The starting design was a 70-residue minibinder that lay against a CBS domain-containing protein from Cupriavidus, pairing its second strand with a strand of the target.

Target sequence: MGRLTTNTDEARHVLKITQGMPLFGIVLIRMKDGTVLDGVIRRSDIRHRAASETDQAPAGYSASFTVETRARELVTIDVLDVHAVANAWSEFKGEYARLGMVSIADLPPPSANGWSTARWK

Starting binder: QYYIVISYLKDVDEANEIIKEIMEKIPGDPDNFYYGFDRISMDYDGNNLTLILEYDGEEYEFDFKIYFPN

Co-folded model of the target and the binder:
């Protein structure tokens, strides 16, 4: 979904943004065009494409994510269009929970966290 | 391959750290920090999170149930 990076500066930018953002949660996003939005991360997709001799294409990265805004709109964002992303969970969790978009439990869980099953092909 | 993870976490930061630790346990390329994988894919509906990692022709799927206390 995201555009494949075509040079080192683009690749570094994609890596910087993706390494600096949460994998899921609520984020505040500043786009390169100056637009600012917040949303719940619903999907993300990060890919590394190896160099292709057949296509005469260099190695690169592509990254995109989809947020659901408080207006219940899904917005898919190419990381190459992003200036900065910040974790906004603490600021927004109450509002998104009130809207039913994230789950926050009132009761302590009955069991401890943990891994239940591992399976290899 | 797939893994089932049941988590009752204190906040989203703790959850993201657990996911990063899982990604490090299944290293794609030890010389490539977070992106030694060919693909990292995530889907989150507010209760359930599916994480898919792809490396060297192998696919690893993790299904999380995510609940945070008030």
């Amino acid at each position: 979904m995201g555009r494949l990076t075509t040079n080192t500066d683009e690749a570094r930018h994609v890596l910087k943004i993706t390494q600096g953002m949460p994998l899921f949660g609520i984020v505040l996003i500043r786009m390169k065009d100056g637009t600012v939005l917040d949303g719940v991360i619903r999907r993300s997709d990060i890919r590394h494409r190896a160099a292709s001799e057949t296509d005469q294409a260099p190695a690169g990265y592509s990254a995109s994510f989809t947020v659901e805004t408080r207006a219940r709109e899904l917005v898919t964002i190419d990381v190459l269009d992003v200036h900065a992303v910040a974790n906004a969970w603490s600021e927004f969790k109450g509002e998104y929970a009130r809207l039913g978009m994230v789950s926050i439990a009132d009761l302590p869980p009955p069991s401890a966290n943990g891994w239940s099953t591992a399976r290899w092909k | 391959q797939y893994y089932i993870v049941i988590s009752y976490l204190k906040d989203v930061d703790e959850a993201n750290e657990i996911i990063k630790e899982i990604m490090e346990k299944i290293p794609g390329d030890p010389d490539n920090f977070y992106y030694g994988f060919d693909r990292i894919s995530m889907d989150y509906d507010g209760n359930n999170l599916t994480l898919i990692l792809e490396y060297d022709g192998e696919e690893y799927e993790f299904d999380f149930k995510i609940y945070f206390p008030n």

The backbone pairing joined binder residues D38 to Y44 with target residues H48 to R42. Beside it, the binder's first helix and sheet gathered around target F24, while its C-terminal end hydrogen-bonded to target A105. All structures here were predicted, and the outcomes were computed from them rather than measured.

## Round 1: P69V

P69V, in the binder's C-terminal loop, improved predicted binding and became the baseline. Proline had grazed target I104 and A105; valine also brushed L107 and P108, and neighbouring binder F68 now rested against I104. Removing the proline ring may have let the tail settle. Farther away, binder D45 traded a backbone hydrogen bond for a salt bridge with target R42.

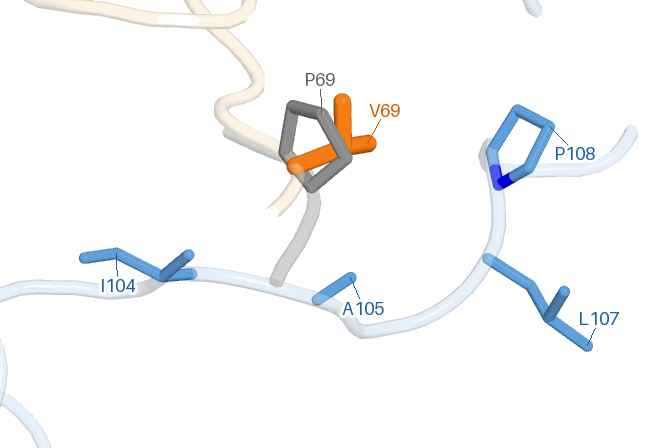
P69V beside target I104, A105, L107 and P108, with the old side chain gray, the new one orange and target residues blue. Each close-up shows one of several predicted models, with close polar atoms joined by dashes; the description keeps to bonds found in a majority of the models.

## Round 2: N16K

With N16K in the first helix, the modelled interaction got weaker. Asparagine had touched target P22 and F24 and hydrogen-bonded to the backbone of L23 and F24, whereas lysine only skimmed Q19. Lysine's side chain cannot accept hydrogen bonds, which may have suited this loop poorly.

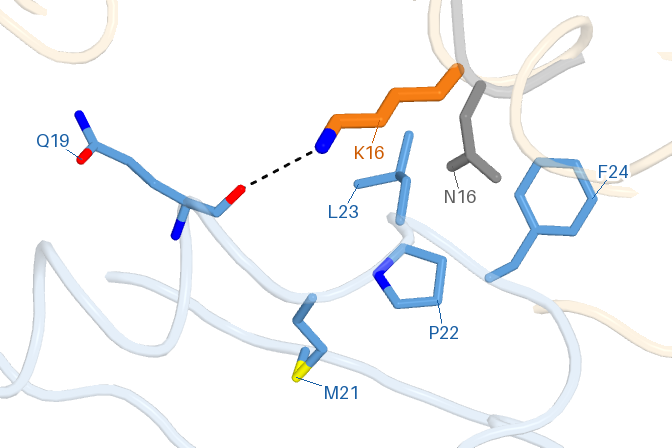
N16K with target Q19, P22, L23 and F24.

## Round 3: Y44E

Y44E, in the second strand, ranked far lower. Tyrosine had lain against target F24 and V40 while its backbone paired with R42. The variant could not be placed reliably, so its contacts were unknown, but putting a charge against that hydrophobic patch was probably costly.

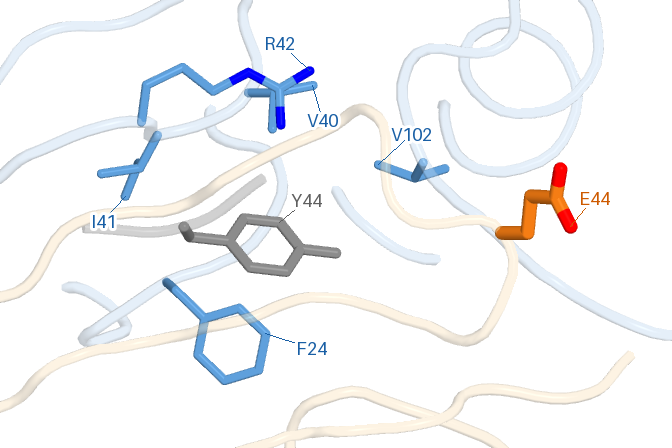
Y44E laid onto the earlier pose, with target F24, V40 and R42.

## Round 4: N47S

The loop mutation N47S left predicted binding essentially unchanged and was not kept. Both side chains only brushed target S103, suggesting that little depended on this contact.

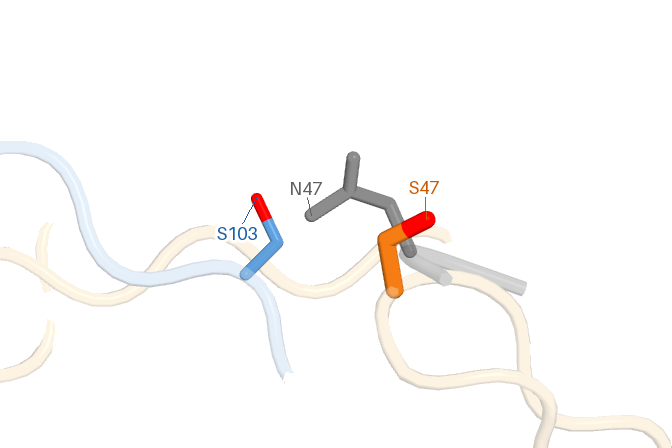
N47S beside target S103.

## Round 5: Y8I

Computed binding went down with Y8I, in the loop after the first strand. Tyrosine had contacted target P109, A112 and W115; isoleucine kept A112 but otherwise met P108, N113 and G114. An aromatic ring may have fitted better against the tryptophan than a branched side chain could.

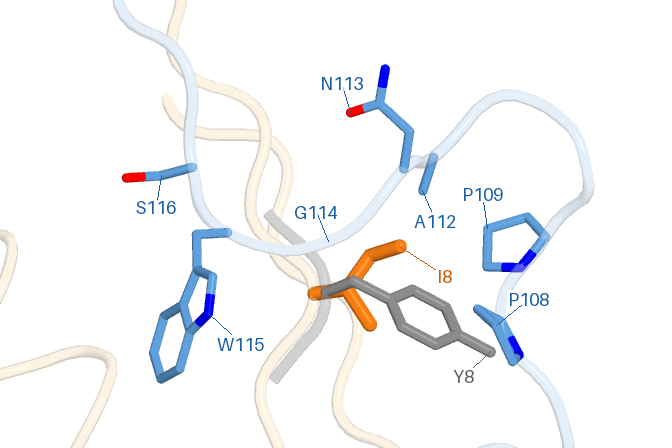
Y8I with target P108, P109, A112 and W115.

## Round 6: D45P

D45P, at the end of the second strand, reduced predicted binding. The salt bridge to target R42 gave way to a glancing contact with S103, the pose shifted, and binder D43 lost its salt bridge to target R43. Lost charge and proline's restricted backbone could both have contributed.

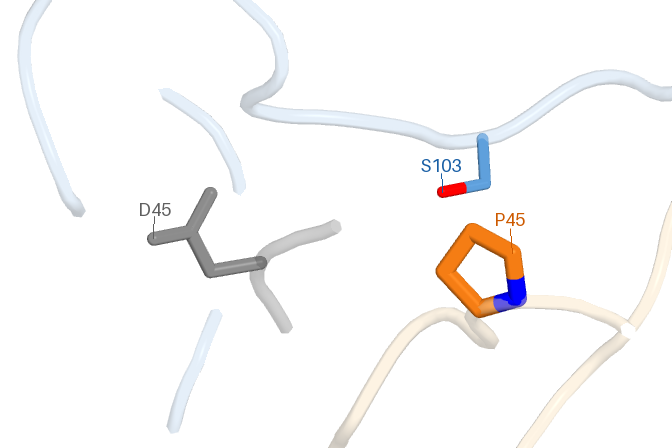
D45P near target S103, with the old binder laid onto the new pose.

## Round 7: N16E

N16E, in the first helix, strengthened the modelled interaction and joined P69V in the baseline. Glutamate kept asparagine's contact with target P22 and its hydrogen bond to the L23 backbone, and leaned on L23 while letting go of F24. Like asparagine and unlike lysine, it can accept a hydrogen bond, although the contacts did not explain its advantage over asparagine.

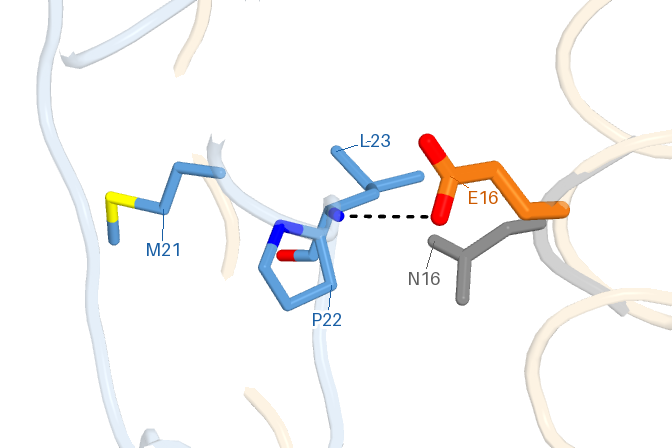
N16E with target M21, P22 and L23, the old binder laid onto the new pose.

## Round 8: I66A

Computed binding fell sharply with I66A, in the fourth strand. Alanine still touched target F24, but the binder moved: its V12 left target F24 and W89, and its D13 lost a hydrogen bond to target N87. Isoleucine's bulk probably supported the pocket around F24.

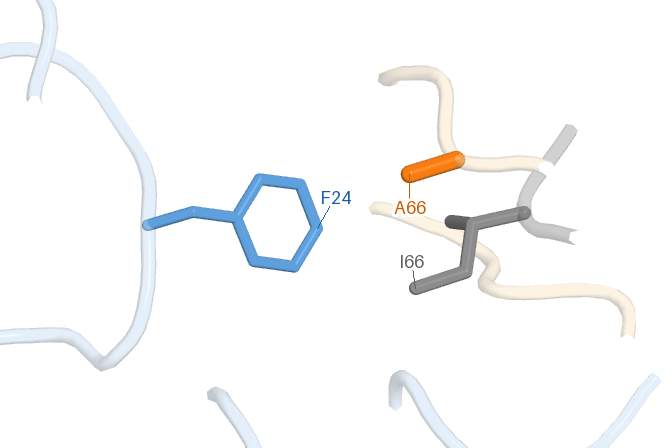
I66A beside target F24.

## Round 9: M23L

M23L, in the binder's first helix, ranked about level with the baseline and was not carried forward. Neither methionine nor leucine made lasting contact with the target, so a conservative swap plausibly mattered little.

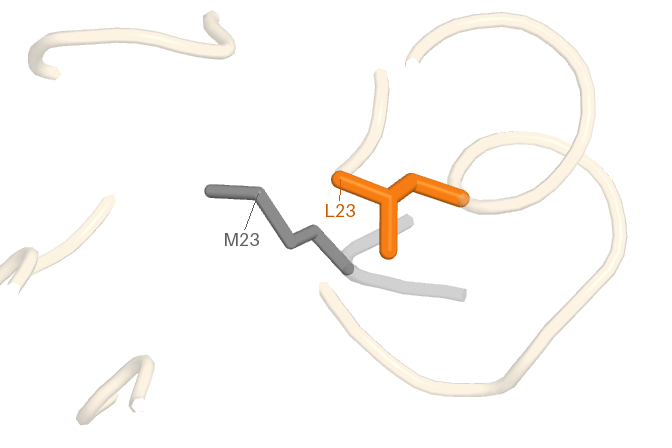
M23L, with no target residue near enough to draw.

## Round 10: N70F

At the binder's C-terminus, N70F lowered predicted binding. Phenylalanine preserved the contact with target I104 and the backbone pairing with A105, and added packing against A105 and D106. Elsewhere, binder D45 exchanged its salt bridge to target R42 for a backbone hydrogen bond. The local contacts did not account for the decline.

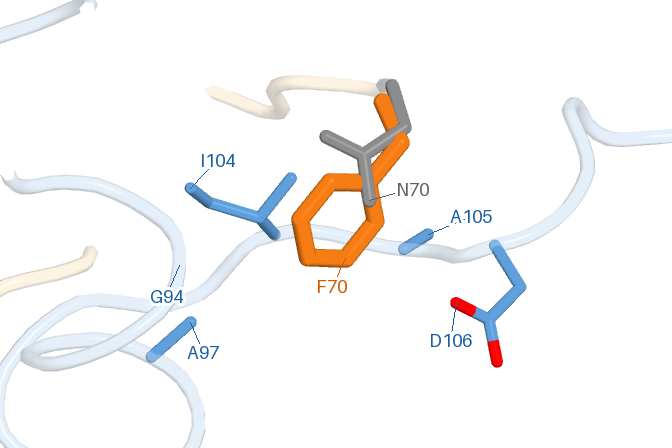
N70F with target I104, A105 and D106, the old binder laid onto the new pose.

## Round 11: Y34G

Computed binding held about steady after the loop mutation Y34G, and the baseline stayed as it was. Tyrosine had rested on target L15 and Q19, while glycine made no consistent contact, suggesting that this helical patch contributed little.

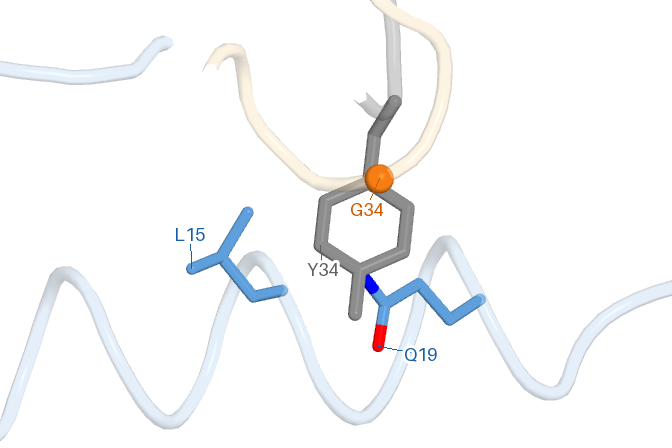
Y34G with target L15 and Q19.

## Round 12: D38N

D38N, in the second strand, made no appreciable difference to predicted binding and was set aside. Both residues paired with target H48 through the backbone, an interaction that needs no side-chain charge.

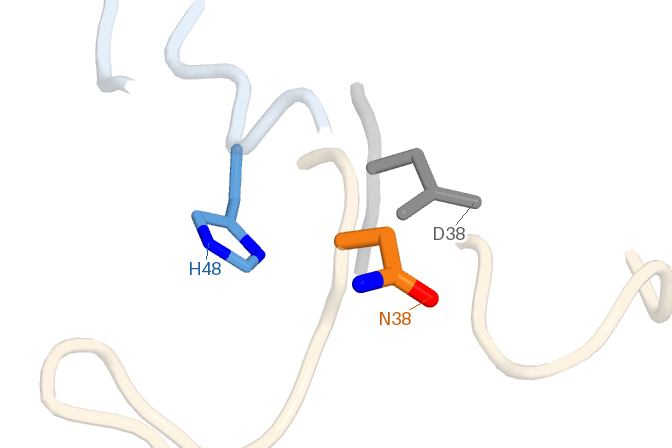
D38N beside target H48.

## Round 13: V12L

The design ranked lower with V12L, in the first helix. Leucine kept valine's contacts with target F24 and W89 and reached G25, but binder D13 lost its hydrogen bond to target N87. The longer side chain may have nudged its neighbour out of place.

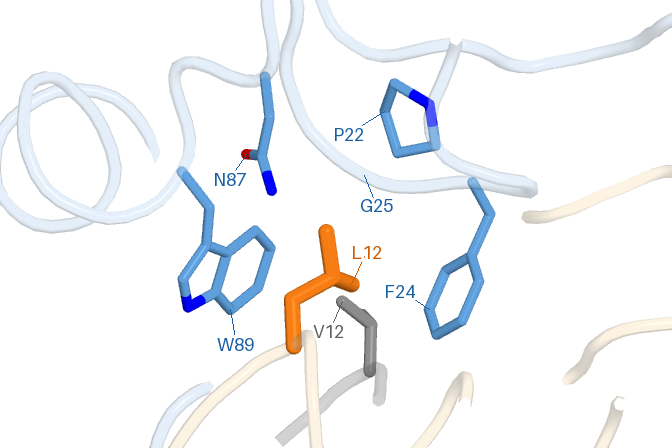
V12L with target F24, G25, N87 and W89.

## Round 14: D11Y

D11Y, just before the first helix, made the modelled interaction much weaker. Aspartate had only grazed target W89, and tyrosine found no stable partner. The pose changed, separating binder V12 and D13 from target F24, W89 and N87. Aspartate often caps the start of a helix, so the damage may have been indirect.

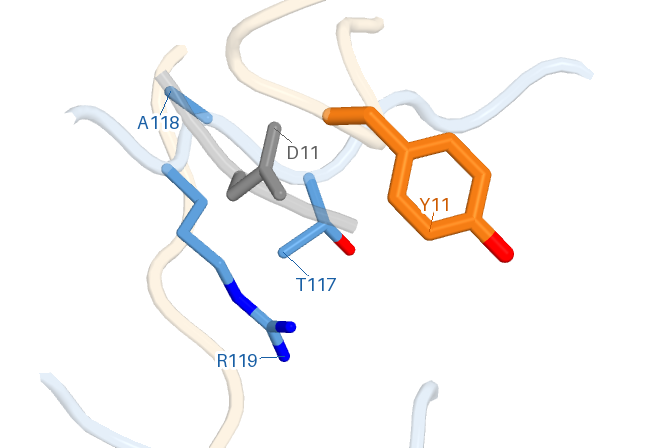
D11Y with target T117, A118 and R119, the old binder laid onto the new pose.

## Round 15: A15W

Predicted binding was reduced by A15W, in the first helix. Alanine had sat against target F24; tryptophan held no contact, and the displaced binder again lost the interactions of V12 and D13. There was probably no room for so large a ring.

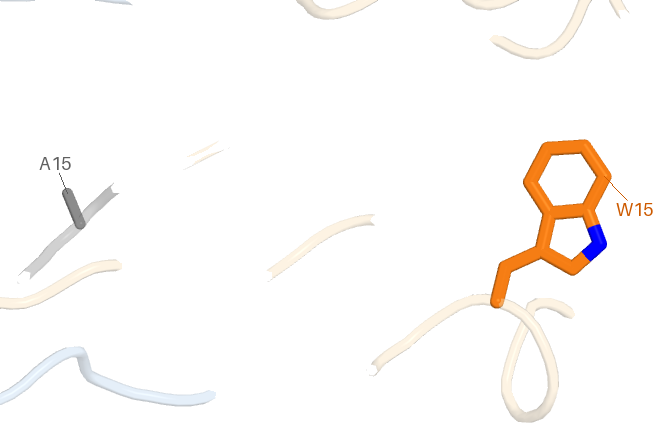
A15W, with the old binder laid onto the new pose and no target residue near enough to draw.

## Round 16: I66K

I66K, in the fourth strand, ranked far below the baseline. Lysine lost isoleucine's contact with target F24, the pose shifted, and binder V12 and D13 lost their partners. Together with I66A, this suggested that the position needed both bulk and hydrophobicity.

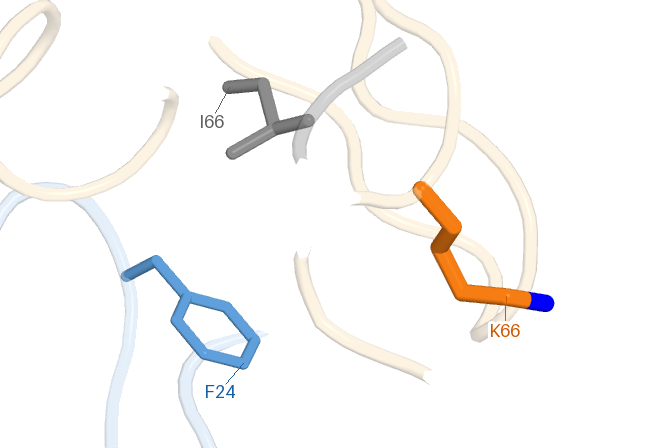
I66K beside target F24.

## The resulting design

The best design carried P69V and N16E, ranked far higher than the start, and had a confidently predicted interface.

Final binder: QYYIVISYLKDVDEAEEIIKEIMEKIPGDPDNFYYGFDRISMDYDGNNLTLILEYDGEEYEFDFKIYFVN

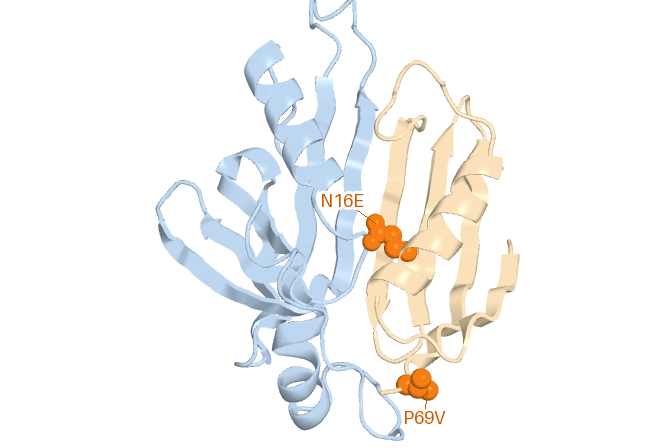
The final complex, with the target pale blue, the binder pale orange and the side chains from P69V and N16E as orange spheres.

The predictions favored a binder that paired a strand with target R42 to H48 and enclosed target F24 in closely fitted hydrophobic side chains. On the binder, that meant compact valine at 12, small alanine at 15, aromatic tyrosine at 44 and bulky isoleucine at 66, alongside the untested M42, L49 and F68. Around this core, they favored a hydrogen-bond acceptor at 16, with glutamate the best tried, valine over proline at 69, and keeping Y8, D11, D45 and N70. They disfavored adding charge to the F24 pocket, crowding or hollowing it, placing lysine at 16, and ending the pairing strand with proline.